Researcher: What surface does this minibinder cover? The target is a Roadblock/LAMTOR2 domain-containing protein from Nitrososphaerota.

Target sequence: MKKIVKIWCRNYYEGFFRFNNDYDINGIMLSYNLSDLCTNLFEINEKIRFVGIINQMGKLIAGDMKKGLTSMERDDGSMRLYLGYAINNVLRRDFDNVFGKVLYTFSEREQIKLLTIPLDDNLLLVSMDKSIDHTELIKKILAVVNKLANS

Starting binder: MGELNFDEGLSEEEQIELLAILVQSYVAKKAKKEGGISKEEEKELYQEFKDYFVEDLKIDEEIVEKIINLAANKATQSKLRKKINELFGDV

Folding the sequences together gives this model.
């Protein structure tokens, strides 16, 4: 029953580049802007731990952990986490015609705070220290994202 | 988010269904962006998914074939999507 899970938890962070080329053909400017977006977001607050952008298949296409920090999950667990975010994003979009598009989602956990923001076909992931005032930080993050989307 | 525990509490069949929805969604969106895709392009996309799941994600080939066959089966896609949204969707 858990064979797929165990496979997903091993060594697959490094296997994602195959799909990146399919998006880069139509999104060369987006790939460039996505890297700048991640850099700009890290500069908003020192308590931001991770900024990354995943594509529709859950592949990390931009961003990384803040320099000097270690991921709370093991590397072999990140692929499962990203696939879960990608799947949830797909399922939520089924209701866009009823409720409109998702602006962001926010999860507050005991050890970390997680923000996701849909970006066209991609998903922006921002993790932050549990001690942060996330209300003000979310507003600042959305302002940066909206500015770049309107550029 | 806690409802979708992809590796805990999910049967093999449920995981196959979730991955099939991801594949189907990707193919449908690519087709919409490009104004349709040919049967050859669709076959190539499914092969890329097979390679990705087998080579990069190390999923067993038999399971990958089930995922791709389910994703490609247009007759069941609407019912599959509705089932999964009832079990795992949020608003």
């Amino acid at each position: 029953m858990k064979k797929i899970v165990k496979i997903w938890c091993r060594n697959y962070y490094e296997g994602f580049f195959r799909f990146n080329n399919d998006y880069d053909i139509n999104g060369i400017m987006l790939s460039y802007n996505l890297s700048d977006l991640c850099t700009n977001l890290f500069e908003i607050n020192e308590k931001i731990r991770f900024v990354g952008i995943i594509n529709q298949m859950g592949k990390l296409i931009a961003g990384d952990m803040k320099k000097g920090l270690t991921s709370m999950e093991r590397d072999d667990g990140s692929m499962r986490l990203y696939l879960g975010y990608a799947i949830n994003n797909v399922l939520r979009r089924d209701f866009d015609n009823v409720f409109g598009k998702v602006l962001y989602t926010f999860s507050e956990r005991e050890q970390i705070k997680l923000l996701t923001i849909p970006l066209d076909d991609n998903l922006l992931l921002v993790s932050m220290d549990k001690s942060i005032d996330h209300t003000e930080l979310i507003k600042k993050i959305l302002a940066v994202v909206n500015k770049l989307a309107n550029s | 988010m806690g409802e979708l525990n992809f590796d805990e509490g999910l049967s093999e069949e449920e995981q196959i269904e979730l991955l099939a929805i991801l594949v189907q969604s990707y193919v449908a969106k690519k087709a919409k962006k490009e104004g349709g895709i040919s049967k050859e392009e669709e076959k190539e996309l499914y092969q890329e998914f097979k390679d990705y799941f087998v080579e990069d994600l190390k999923i067993d080939e038999e399971i990958v074939e089930k995922i791709i066959n389910l994703a490609a089966n247009k007759a069941t896609q609407s019912k599959l999507r509705k089932k999964i949204n009832e079990l795992f969707g949020d608003v």

Modeller: The site centres on a target helix that displays hydrophobic I87, V90 and L91, with M57 in a nearby loop. Charged residues, including R80, D94 and D121, border the patch. All the structures and outcomes here are computed rather than measured.

Researcher: What does D56Y do in the binder's second helix?

Modeller: D56 only grazes target F16, R18 and M79. The variant ranks worse, so the starting design stays. It cannot be placed reliably on the target, which leaves the cause unclear.

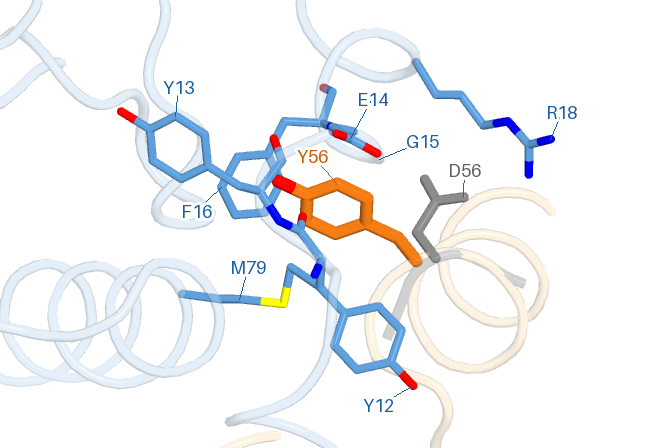
D56Y laid onto the earlier pose near target F16, R18 and M79, with the old side chain gray, the new one orange and target residues blue. Throughout, dashed lines are the polar contacts of just the one model drawn; only those that persist from model to model count as bonds in the text.

Researcher: And N5L, in the binder's opening loop?

Modeller: N5 brushes target R80. The substitution is predicted to be neutral and is not kept. The pose shifts and leucine reaches target G84 and I87, with no net advantage.

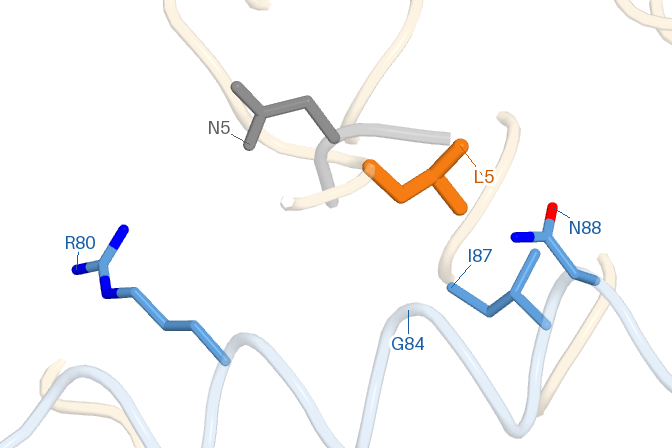
N5L with target R80, G84, I87 and N88.

Researcher: What about D7F in that loop, together with K29R in helix 1?

Modeller: D7 touches target V5 and forms a salt bridge with R80, while K29 pairs with target D121, close to the like-charged R93. This variant scores far above the start and becomes the best design so far. In a shifted pose, F7 lies against target L83 and I87. R29 keeps the salt bridge, rests against target R93 and adds a hydrogen bond to Q56. Both hydrophobic burial and arginine's wider hydrogen-bonding reach may help, but this variant cannot separate them.

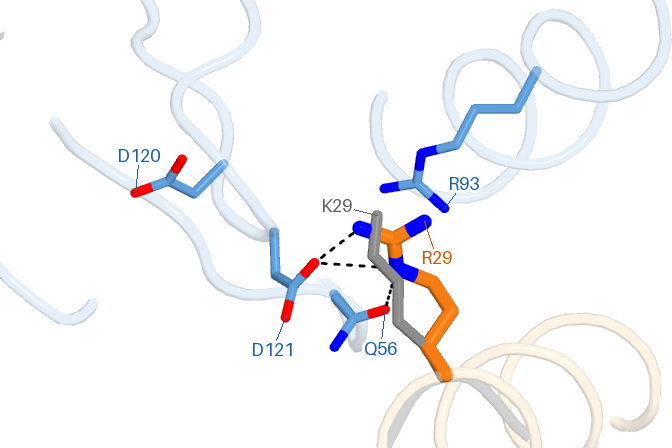
K29R with target Q56, R93 and D121, the old binder laid onto the new pose.

Researcher: On that background, how does N5D fare?

Modeller: N5 now makes a backbone hydrogen bond with target R80. The variant ranks about level, and asparagine stays. Aspartate holds no steady contact, suggesting that the bond contributes little.

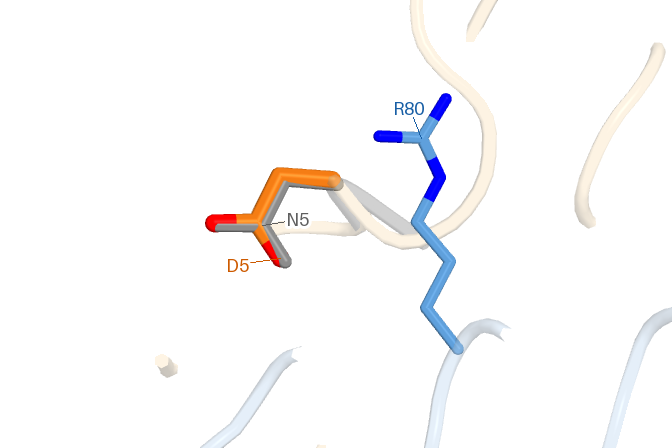
N5D with target R80.

Researcher: What happens with F7L?

Modeller: F7 covers target L83 and I87. Leucine is predicted to be deleterious and is dropped. It meets target R80 instead, the pose moves, and other contacts go, including the bond from binder R29 to target Q56. The larger aromatic side chain probably seats the loop better on the hydrophobic patch.

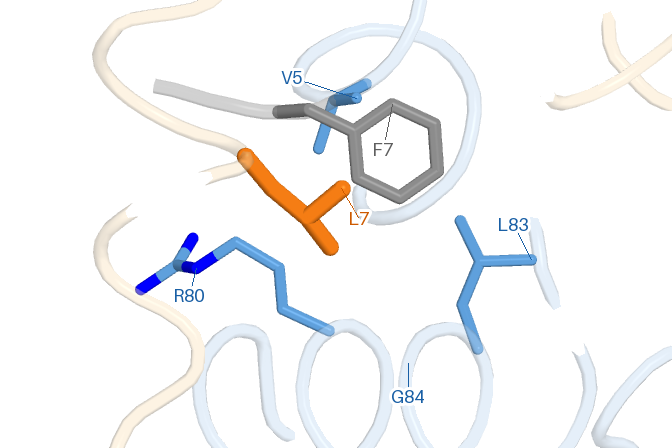
F7L with target R80, L83 and G84, the old binder laid onto the new pose.

Researcher: And S25W, in helix 1?

Modeller: S25 sits against target V90. The variant scores far below the best design so far, so serine stays. No dependable pose emerges, though a plausible inference is that tryptophan is too bulky for this spot.

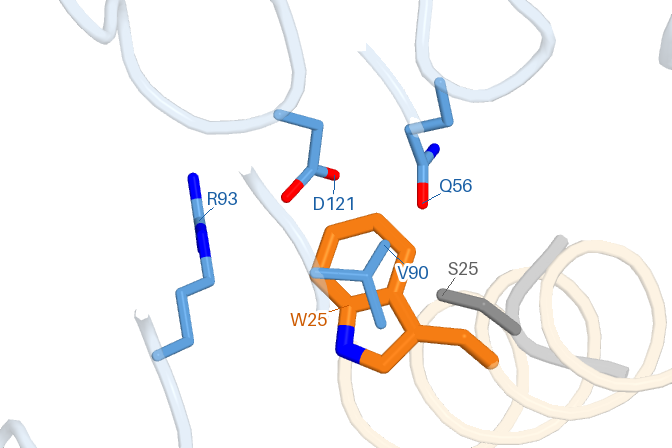
S25W with target Q56, V90, R93 and D121.

Researcher: How about L18H in helix 1 with F88L in helix 4?

Modeller: L18 contacts target I87, and F88 lightly touches target L91. The pair ranks worse and is set aside. H18 still meets I87, and L88 settles against L91. A polar histidine may suit that hydrophobic surface poorly, but neither substitution is isolated.

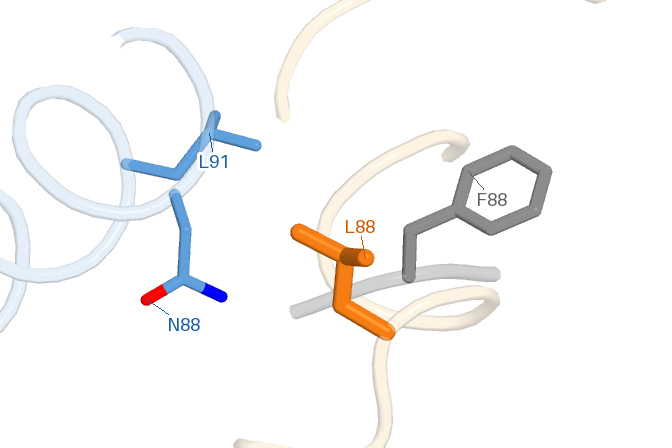
F88L with target N88 and L91.

Researcher: What does F49S do in helix 2?

Modeller: F49 rests against target M57. The substitution is predicted to be beneficial and is carried forward. Serine hardly reaches M57, and binder R29 and R81 lose hydrogen bonds to the target, so the contacts do not explain the gain.

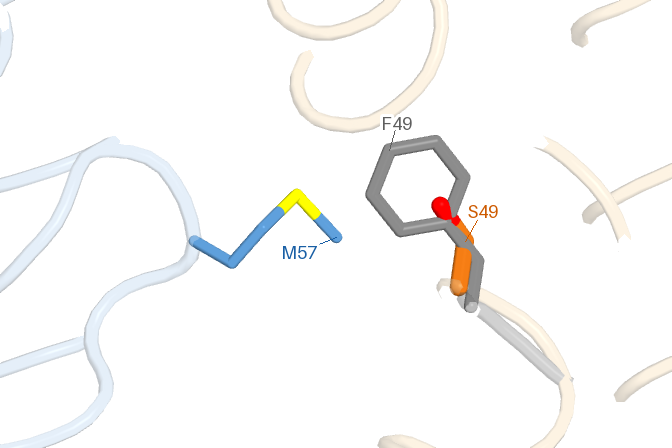
F49S with target M57, the old binder laid onto the new pose.

Researcher: And E3F, near the binder's N terminus?

Modeller: E3 has no stable contact with the target. The ranking is essentially unchanged, and glutamate stays. Phenylalanine finds no partner either, so this position seems to lie outside the interface.

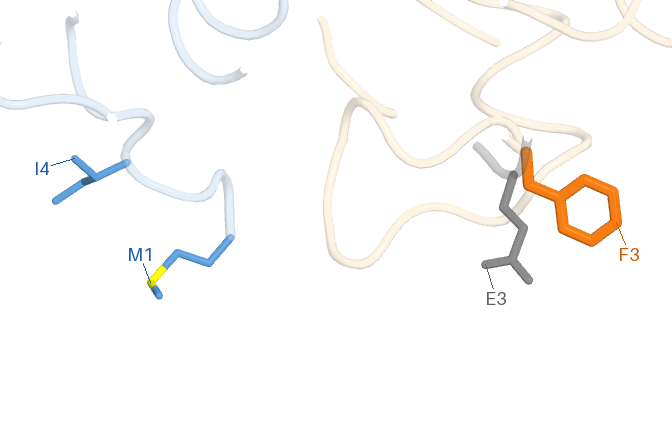
E3F with target M1 and I4.

Researcher: What about F6L, further along the loop?

Modeller: F6 touches target M79, R80 and L83. The variant scores about the same and is not adopted. Leucine retains only L83, which suggests that the ring's broader coverage is dispensable.

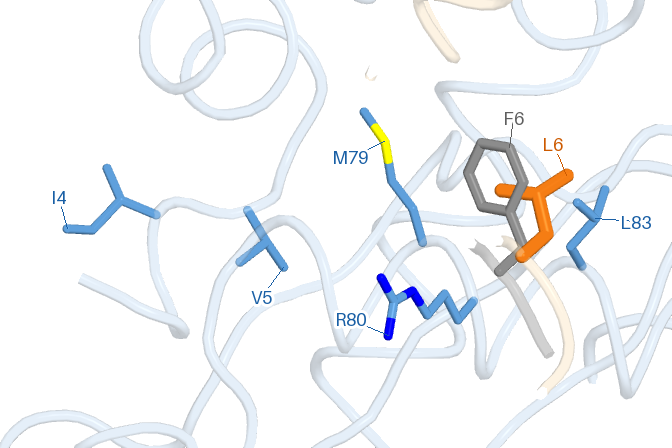
F6L with target M79, R80 and L83.

Researcher: How does N85K fare in helix 4?

Modeller: N85 hydrogen-bonds to target D94. Lysine ranks worse, so asparagine remains. K85 forms a salt bridge with D94 and touches target L91, but the pose shifts. The short amide may fit this spacing better than a long chain, even one with a complementary charge.

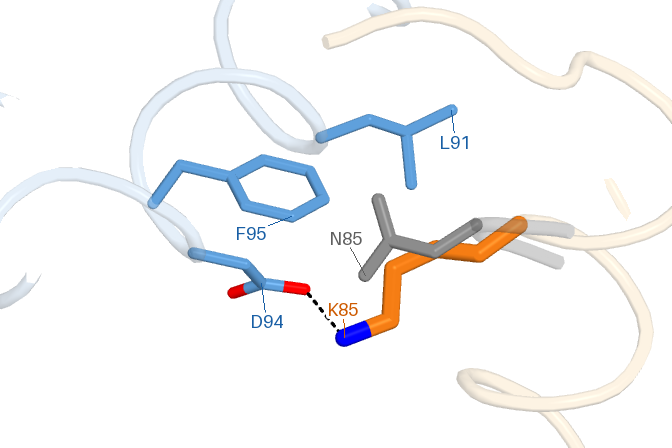
N85K with target L91, D94 and F95.

Researcher: Back in the opening loop, what does F6V do?

Modeller: It replaces the same ring that spans target M79, R80 and L83. The prediction is neutral, and F6 stays. Valine only skims target R80 and L83, again implying that little depends on a large side chain here.

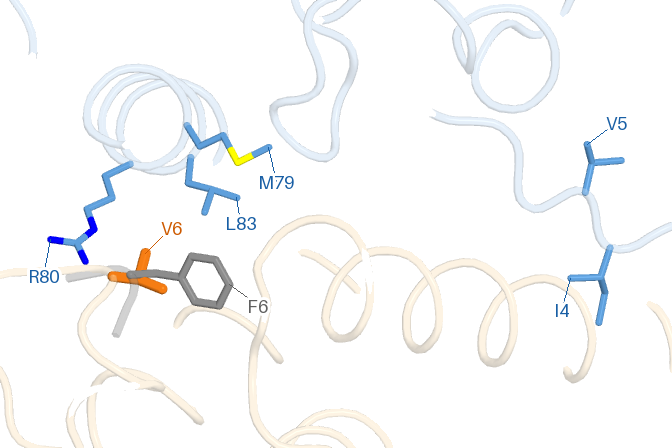
F6V with target M79, R80 and L83.

Researcher: And I84T, in helix 4?

Modeller: Binder I84 leans on target L91. The variant is about even with the best design so far and is not kept. Threonine preserves the contact and binder N85 also reaches L91, so a smaller, more polar residue appears to be tolerated.

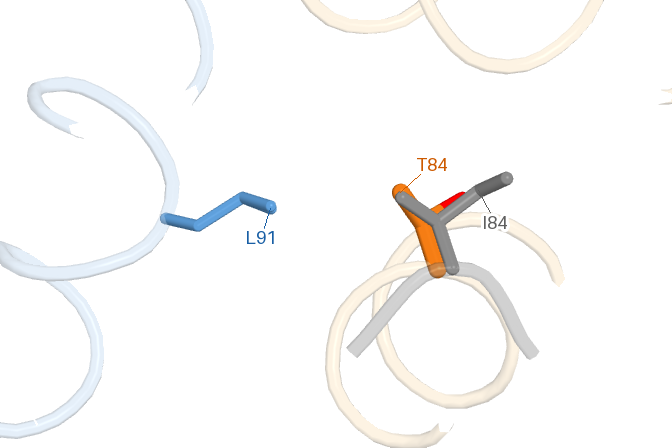
I84T with target L91.

Researcher: What about I84G?

Modeller: This removes the side chain that meets target L91. The variant ranks better and becomes the best design so far. Glycine scarcely contacts L91, but binder I21 and N85 now lie against it, and binder F88 reaches the target's own G84. Removing the side chain may let its neighbours settle closer, in a way that the still-branched threonine does not.

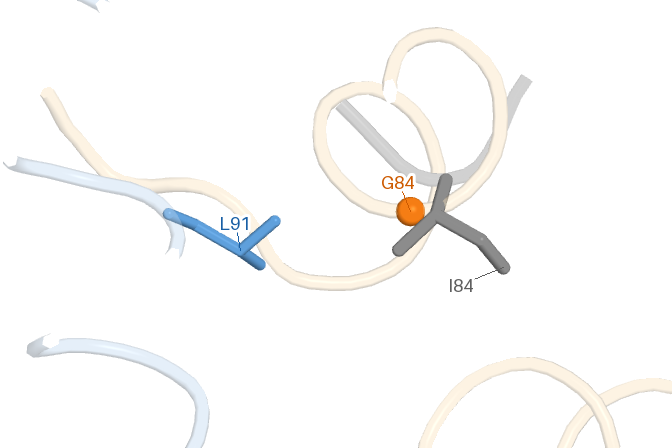
I84G with target L91.

Researcher: How do N5Q in the loop and Y52W in helix 2 do together?

Modeller: N5 has its backbone hydrogen bond with target R80. Y52 lies against target M57 and K59 and hydrogen-bonds to the backbone of both. The pair is predicted to be neutral and is left out. Q5 keeps its bond, and W52 touches both residues but bonds only to M57, while binder D56 loses a salt bridge to target K59. These similar side chains seem to preserve enough of the original contacts.

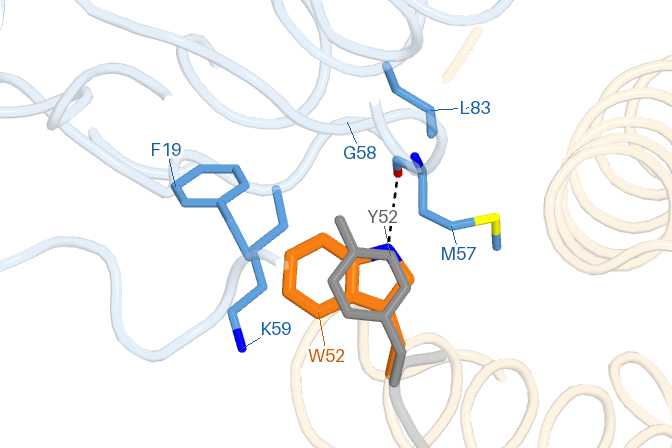
Y52W with target M57, G58 and K59.

Researcher: And F88I, in helix 4?

Modeller: F88 now contacts target G84, I87 and N88. The ranking hardly moves, and phenylalanine stays. Isoleucine meets target I87 and L91, apparently an even trade of nonpolar contacts.

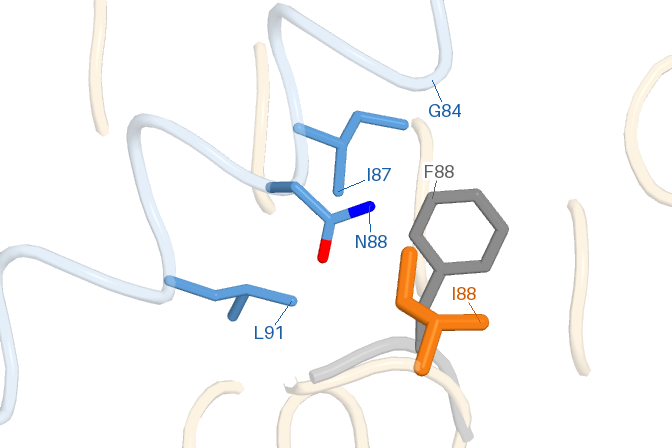
F88I with target G84, I87, N88 and L91.

Researcher: What does K30R do in helix 1?

Modeller: K30 has no consistent partner on the target. The variant scores neither clearly above nor below the best design so far and is not taken up. Arginine just brushes target I25, probably too lightly to matter.

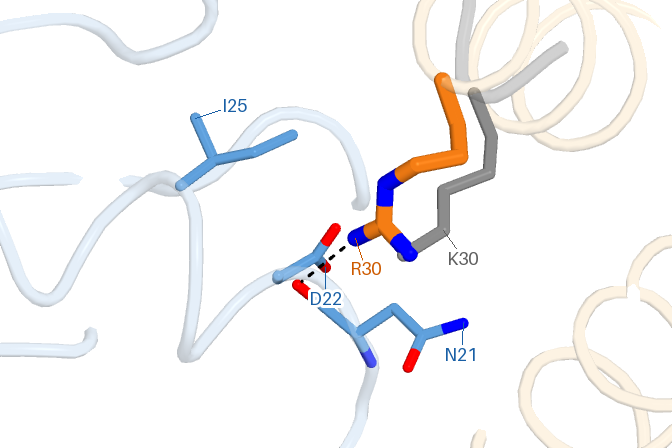
K30R with target N21, D22 and I25.

Researcher: How about L22I in helix 1 with R81E in helix 4?

Modeller: L22 nestles among target M57, A86 and I87, and R81 forms a salt bridge with target D94. Together the substitutions are predicted to be deleterious, and neither is kept. I22 loses the A86 contact, while E81 puts a negative charge beside D94. Poorer packing, repulsion or both could be responsible.

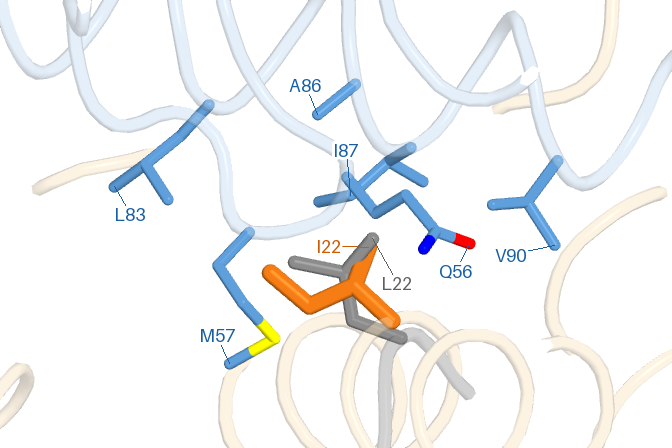
L22I with target M57, A86 and I87.

Researcher: Which design ranks best overall?

Modeller: The one carrying D7F, K29R, F49S and I84G. It ranks far better than the start, and its interface is predicted with confidence.

Its sequence: MGELNFFEGLSEEEQIELLAILVQSYVARKAKKEGGISKEEEKELYQESKDYFVEDLKIDEEIVEKIINLAANKATQSKLRKKGNELFGDV

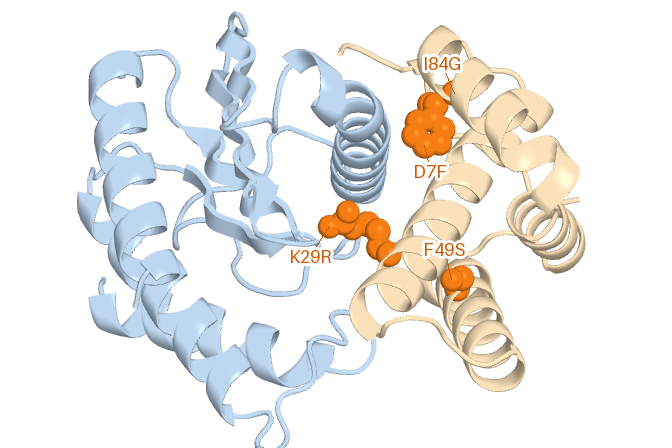
The whole final complex, with the target pale blue, the binder pale orange and side chains that differ from the start as orange spheres.

Researcher: So what does this target want from a binder?

Modeller: The predictions favor hydrophobic cover for target L83, I87, L91 and M57. Binder F7 has the clearest support, since it outranks leucine. L18, L19, I21 and L22 line the same surface, and Y26, Y52 and F53 gather around target M57, though their individual contributions are not isolated.

At the rim, the favored design pairs opposite charges: binder R29 and K33 with target D121, binder R81 with target D94, and binder D56 and D90 with target K59 and R92 respectively. Even so, asparagine is preferred to lysine at binder position 85.

Small residues are favored at three binder positions, with serine at 25 and 49 and glycine at 84. Positions 3, 5, 6, 30 and 88 tolerate the single substitutions tried. The predictions argue against tryptophan at 25 above all, and also against tyrosine at 56 and the pairs that bring histidine against target I87 or glutamate beside target D94.